Nanobody mutations against tbc-8

The target is the Rab GTPase-activating protein tbc-8 of Caenorhabditis elegans.

Target sequence: INTKEVRRMAWPYLLGLFEWNESPESRLEQFTSQYWQDIEEWRVLEAEVRRRDEEAFRAARARKAASPVREESCDVFEDPNEPTCSQHYDRENLITLFRANLHRIDKDVERCDRNLMFFSNKDNLESLRRVMYTYVRRNLEEGYTQGMCDLLAPLLVTFEDEALTLECFSLLMLRQRGKFPQRPGMSKCLLNLRSLIQVVDPQIYALISDIDYAQALSFAFRWFLLDFKRELSYECTYKVWEVIWAAQ

Starting nanobody, numbered sequentially along the chain: EVQLVESGGRLVRTGGSLRLSCAASGFRFEWHAMGWFRQAPGKEREVVAALSKNGDSTWYADSVKGRFTISRDNAKNTVYLQMNSLKPEDTAVYYCARDESVAEEFYTPSAYDYWGQGTQVTVSS

Modelled complex:
Amino acid sequence: INTKEVRRMAWPYLLGLFEWNESPESRLEQFTSQYWQDIEEWRVLEAEVRRRDEEAFRAARARKAASPVREESCDVFEDPNEPTCSQHYDRENLITLFRANLHRIDKDVERCDRNLMFFSNKDNLESLRRVMYTYVRRNLEEGYTQGMCDLLAPLLVTFEDEALTLECFSLLMLRQRGKFPQRPGMSKCLLNLRSLIQVVDPQIYALISDIDYAQALSFAFRWFLLDFKRELSYECTYKVWEVIWAAQ
Amino acid sequence: EVQLVESGGRLVRTGGSLRLSCAASGFRFEWHAMGWFRQAPGKEREVVAALSKNGDSTWYADSVKGRFTISRDNAKNTVYLQMNSLKPEDTAVYYCARDESVAEEFYTPSAYDYWGQGTQVTVSS
């Protein structure tokens, strides 16, 4: 039995998808059925996004013909993370918000872990994209944040099952929001790091003690935001994530 | 890895024809608008032709309109530039470029996030 098979069995329980005594077979079938229903729903929205991209091209062409003046290229659309007080979207607002999120996802997916053999296969990149699209469609209020693909990719590599990956990722993201909902979680991590430095290397502590801890330790923001994912190999990342998850 | 590899540039006589190819890899080709640019010695890089992600819309610079045709073959992940009635002023390094998945300002270089290495086209008088 290899380590990857053990992780496939254990990670859903560590992340809280299943209870210790739970036999998951009917829930796994339910997750898969719901996942493909969700895909059917957002494929309609994706098609409209594609039409909007074509319209944007035609609008740019018309602007070029009407005004030969050089104009700085400007991707002017609303920030998809800018709050709308209402969570109710009409169809135009839904399509606009989804379009911006899909473009941000596409950029990150194309750059995510491209040196890993798993992602040299285009079908696996498409799996990553589908899962990410589905997650963001379920969570449009949150939207896509740069780096989410870095947290999703190791789960997909381990599970090789899109629906299971989505459900586990959703729980991982709930943990991340609980950790940093108002920046107190990040501040706490940085304060703990400063205290650890004080114990381990008092000379470095003395150098940083007069500086705001967030500024002095800003190099560690990415460590805690992505649970060290970009700093480590996948195997090391797995071990760190298992420790973090088990400590709950 | 995103890669764009141009080919087909060579020396050709005035009035001649030439087809440039740009092989794309490492991304979903059909999700991006594509453009051809050129840069003559001592001049700024300029857009020559652009093609929407669906292939339904094209645009051409006035200097090449009616002579050049941009097209794409999604099965081969390739964009082409057919160049007819070539003139000495068409002499330049030709670059293939990928739009950042939104073709809103296809005529500026800043709208494109990946570029090929270029292929030299020389038109002799």

Every structure and binding change described here is a computational prediction, not an experimental observation.

1. Problem: What happens with methionine in place of Leu51 and arginine in place of Ser52, both in the binder's CDR2 loop? Solution: The candidate is predicted to bind more weakly than the starting design, which remains the baseline. Neither has a reliable modelled position on the target, so contacts cannot explain the difference.

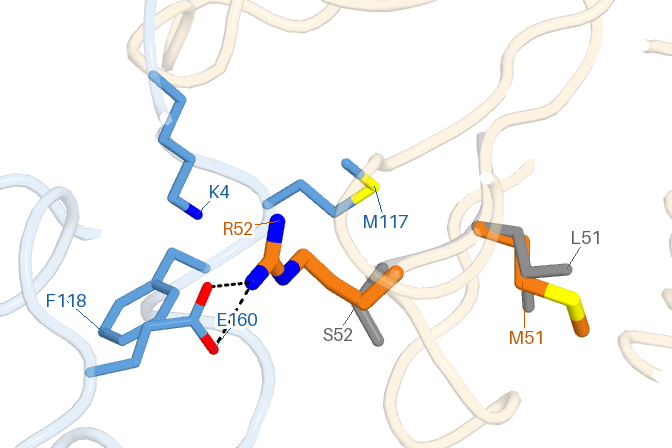
Arginine in place of Ser52 and methionine in place of Leu51 near target Lys4, Met117, Phe118 and Glu160, with the old binder overlaid on the new pose (old side chains gray, new orange, target blue). Throughout, dashed lines are the polar contacts of just the one model drawn; the description keeps to bonds found in a majority of the models.

2. Problem: How does the binder fare with tyrosine in place of Trp31 in CDR1 and lysine in place of Ser57 in CDR2? Solution: By the score it is inferior, and the baseline stands. One mutation shrinks an aromatic side chain and the other adds positive charge, but their effects are not separated, and the binder's placement stays uncertain.

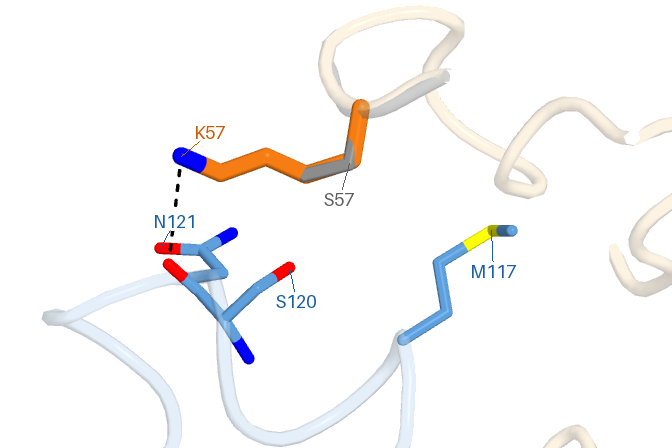
Lysine in place of Ser57 near target Met117, Ser120 and Asn121, with the old binder overlaid on the new pose.

3. Problem: What about isoleucine in place of Leu51 in CDR2, with aspartate in place of Glu100 in CDR3? Solution: This candidate is predicted to bind more tightly and becomes the baseline. A previously uncertain complex now has a defined interface, where Asp100 forms a salt bridge with target Lys107 and Ile51 grazes target Phe57. The shorter acid may position its charge better, and beta-branched isoleucine may steady CDR2, but neither can be credited alone.

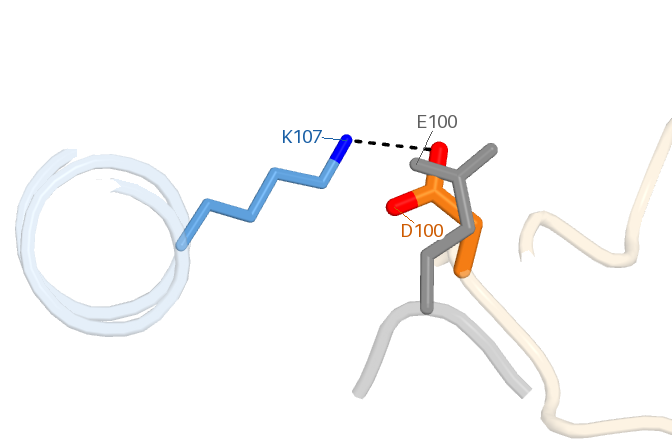
Aspartate in place of Glu100, beside target Lys107.

4. Problem: What does isoleucine in place of Thr58 do in CDR2? Solution: Predicted binding is essentially unchanged, so threonine stays. Both residues hydrogen-bond to target Arg61 through their backbone, which may explain why the side chain matters little. Contacts shift elsewhere without net benefit: binder Tyr107 gains packing with target Arg70, for example, while binder Lys53 loses it with target Asp53.

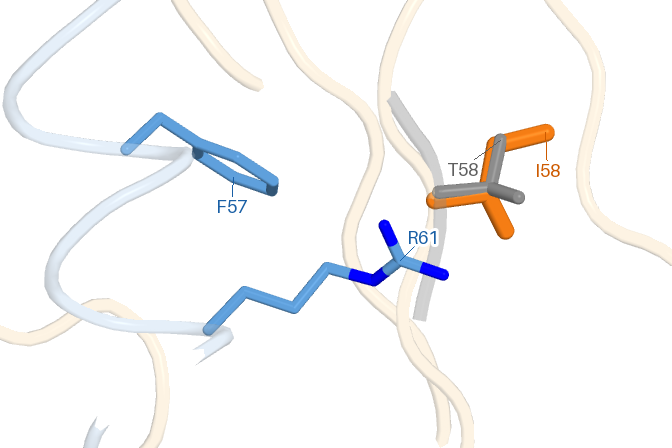
Isoleucine in place of Thr58, with target Phe57 and Arg61.

5. Problem: What follows from leucine in place of Ile51 and glycine in place of Tyr107 in CDR3? Solution: Much weaker binding is predicted, and neither mutation is kept. In the baseline, Ile51 brushes target Phe57 and Tyr107 rests against target Lys64, whereas the candidate has no dependable placement. Glycine removes the ring and may loosen the loop, though the return to leucine could also be responsible.

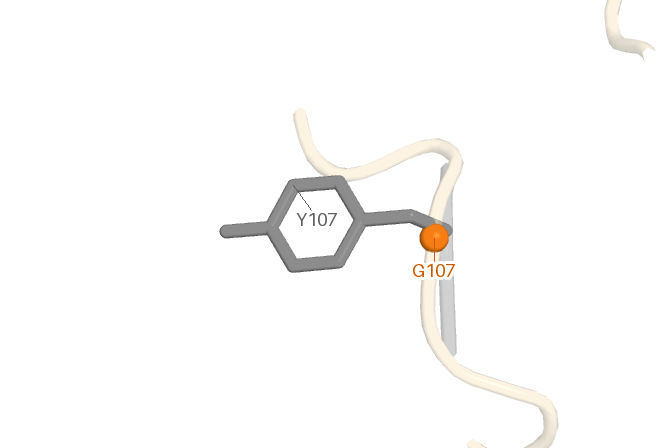
Glycine in place of Tyr107, with the old binder overlaid on the new pose and no target residue near enough to draw.

6. Problem: And if leucine in place of Ile51 comes with serine in place of Asp100? Solution: The pair is far inferior by the score and is set aside. The modelled complex becomes uncertain. Neutral serine cannot reproduce the salt bridge to target Lys107, a plausible cost that cannot be separated from the effect of leucine.

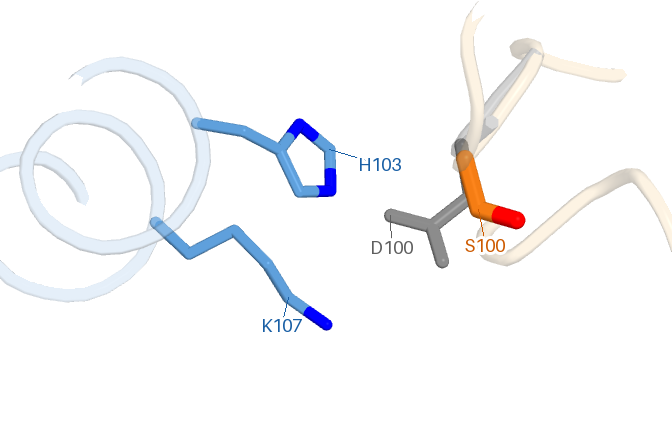
Serine in place of Asp100, with target His103 and Lys107.

7. Problem: How does CDR2 respond to leucine in place of Ile51 plus glycine in place of Ser57? Solution: The candidate is predicted to bind far more weakly, leaving the baseline unchanged. Binder Ser57 lies against target Phe57 beforehand, and no trustworthy arrangement emerges afterward. Glycine may sacrifice that packing and add flexibility, but leucine again clouds the interpretation.

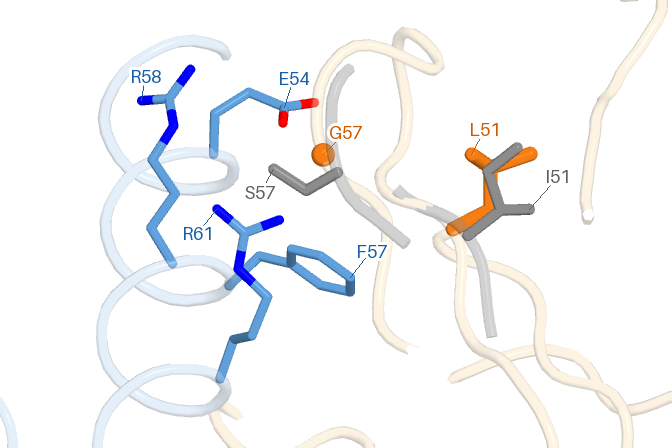
Glycine in place of Ser57 and leucine in place of Ile51, with target Glu54, Phe57, Arg58 and Arg61.

8. Problem: What is the effect of leucine in place of Ile51 with alanine in place of neighbouring Ser52? Solution: By the score, this is far inferior and is not retained. Ser52 hydrogen-bonds to target Glu54 and sits against target Phe57. Alanine lacks the hydroxyl for that bond, and the candidate cannot be placed reliably. Since candidates 5 to 8 all restore Leu51, that shared mutation could account for much of their decline.

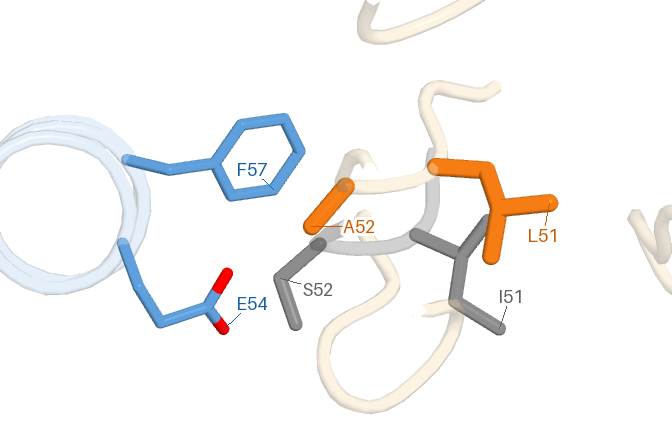
Alanine in place of Ser52 and leucine in place of Ile51, with target Glu54 and Phe57.

9. Problem: What comes of glycine in place of Ala103 in CDR3? Solution: The candidate is superior by the score, and Gly103 joins the baseline. Alanine makes only glancing contact with target Ala56, and glycine is similarly light against target Phe57 and Ala60. Elsewhere, binder Val2 and Lys53 lose contact with target Glu110 and Arg50, respectively. These contacts do not explain the gain; perhaps glycine lets the loop bend more comfortably.

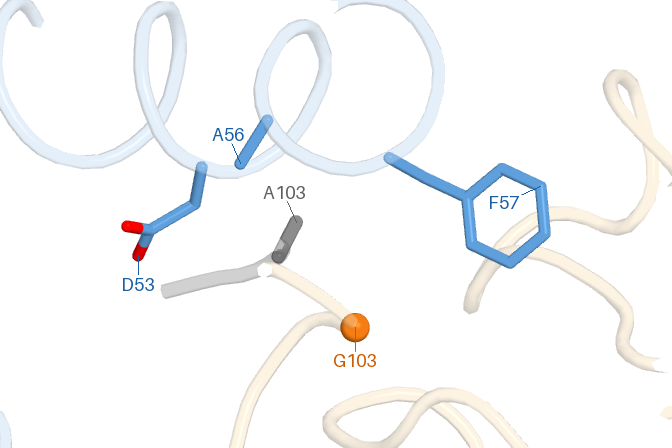
Glycine in place of Ala103, with target Asp53, Ala56 and Phe57.

10. Problem: How does leucine in place of Phe106 in CDR3 compare? Solution: It is predicted to bind much more weakly, so phenylalanine stays. The ring nestles against target Phe57, Ala60 and Arg61, while the leucine variant has no well-defined interface. Leucine is also hydrophobic, which suggests that this patch of helix needs the ring's size and flat shape.

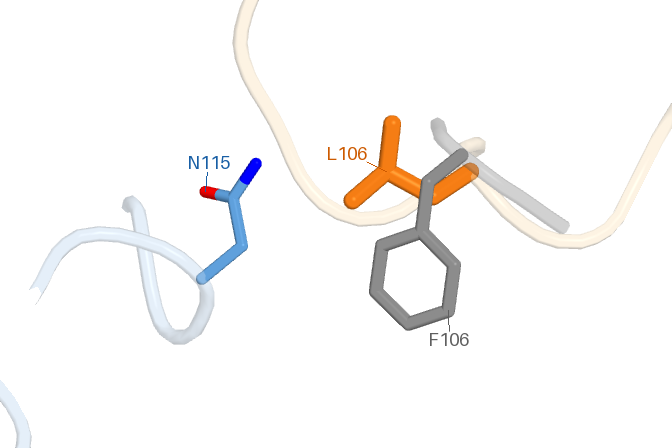
Leucine in place of Phe106 near target Asn115, with the old binder overlaid on the new pose.

11. Problem: What happens with asparagine in place of Arg98 at the base of CDR3? Solution: Weaker binding is predicted, and the baseline keeps arginine. Arg98 forms a salt bridge with target Glu110, whereas the shorter, neutral asparagine finds no lasting partner. The bridge from binder Asp100 to target Lys107 also disappears. New CDR1 contacts, including a bridge from Glu30 to target Lys122, apparently fail to compensate.

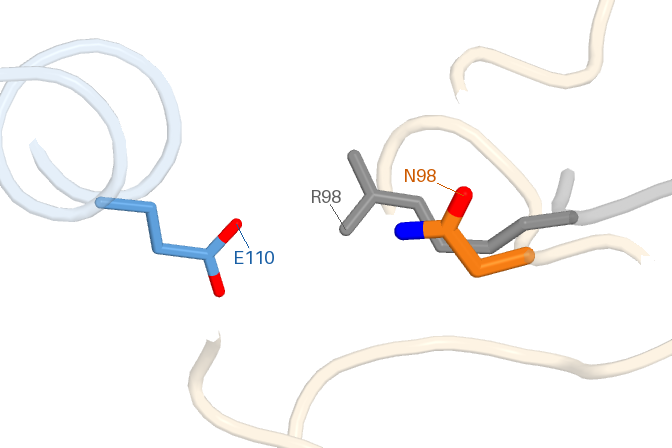
Asparagine in place of Arg98, with target Glu110.

12. Problem: What does tryptophan in place of Val102 do in CDR3? Solution: The candidate is predicted to bind far more tightly and takes over as the baseline. Valine lies against target Asp53 and Ala56. Tryptophan keeps the Asp53 contact, reaches target His103 and makes a backbone hydrogen bond to target Arg99. Binder Lys53 also regains its contacts with target Arg50 and adds a backbone hydrogen bond to target Glu54. The broad indole probably fills space between helices that valine cannot span.

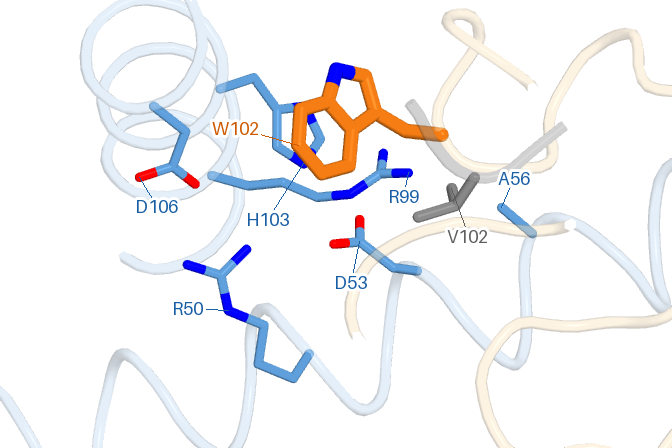
Tryptophan in place of Val102, with target Arg50, Asp53, Ala56, Arg99, His103 and Asp106.

13. Problem: How does the binder fare with tyrosine in place of Phe106? Solution: It is far inferior by the score, and Phe106 remains. The packing against target Phe57, Ala60 and Arg61 gives way to an uncertain complex. Tyrosine adds only a hydroxyl, which may crowd the site or be buried without a partner. Together with the leucine result, this suggests a close fit around phenylalanine.

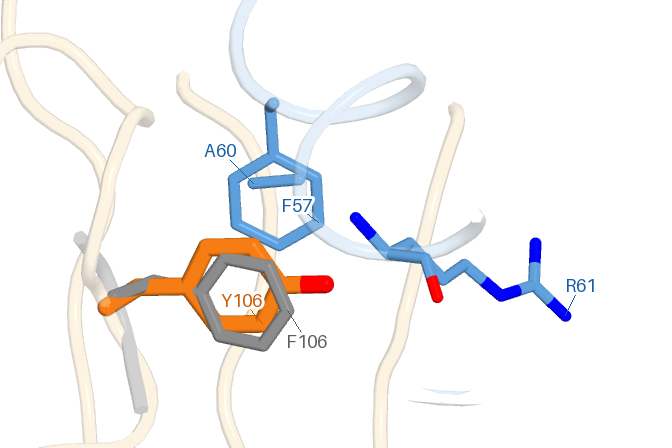
Tyrosine in place of Phe106, with target Phe57, Ala60 and Arg61.

14. Problem: What results from arginine in place of Asn54 in CDR2 and tryptophan in place of Tyr107 in CDR3? Solution: Predicted binding is much weaker, and the baseline holds. Arginine still lies against target Glu54 but trades asparagine's backbone hydrogen bond for a salt bridge. Tryptophan keeps tyrosine's contact with target Lys64 and adds target Ala60. Further salt bridges appear, yet binder Ser52 loses its hydrogen bond to target Glu54, and binder Lys53 lets go of target Arg50. Those losses may outweigh the gains, though neither mutation can be blamed individually.

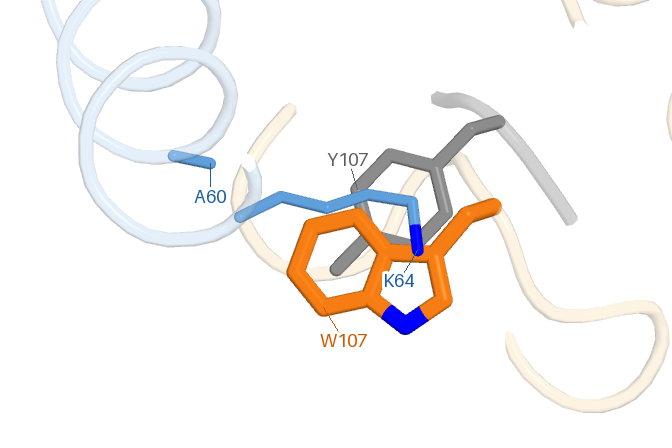
Tryptophan in place of Tyr107, with target Ala60 and Lys64.

The best design overall is candidate 12, which carries Ile51, Asp100, Trp102 and Gly103 and is predicted to bind far more tightly than the starting nanobody.

Its sequence: EVQLVESGGRLVRTGGSLRLSCAASGFRFEWHAMGWFRQAPGKEREVVAAISKNGDSTWYADSVKGRFTISRDNAKNTVYLQMNSLKPEDTAVYYCARDDSWGEEFYTPSAYDYWGQGTQVTVSS

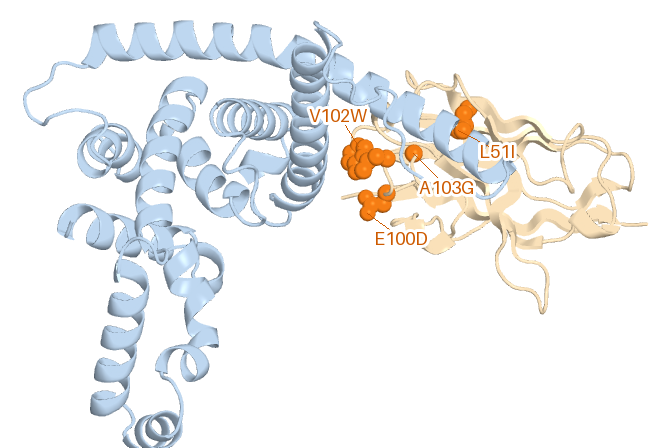
The whole final complex, with the target pale blue, the binder pale orange and side chains that differ from the start as orange spheres.

Against this helical surface, the predictions favor a CDR3 that combines aromatic packing with paired charges. Tryptophan at 102 spans target Asp53 and His103, next to a flexible glycine at 103, while phenylalanine at 106 covers target Phe57, Ala60 and Arg61. Binder Arg98 and Asp100 complement target Glu110 and Lys107. On the less direct evidence of paired mutations, the predictions also favor isoleucine at 51, small polar residues at 52, 54 and 57 around target Glu54 and Phe57, and tyrosine at 107 against target Lys64.

They disfavor leucine or tyrosine at 106, losing the arginine at 98 and, probably, leucine at 51. They also caution against adding bulk or salt bridges at the expense of CDR2's existing hydrogen bonds.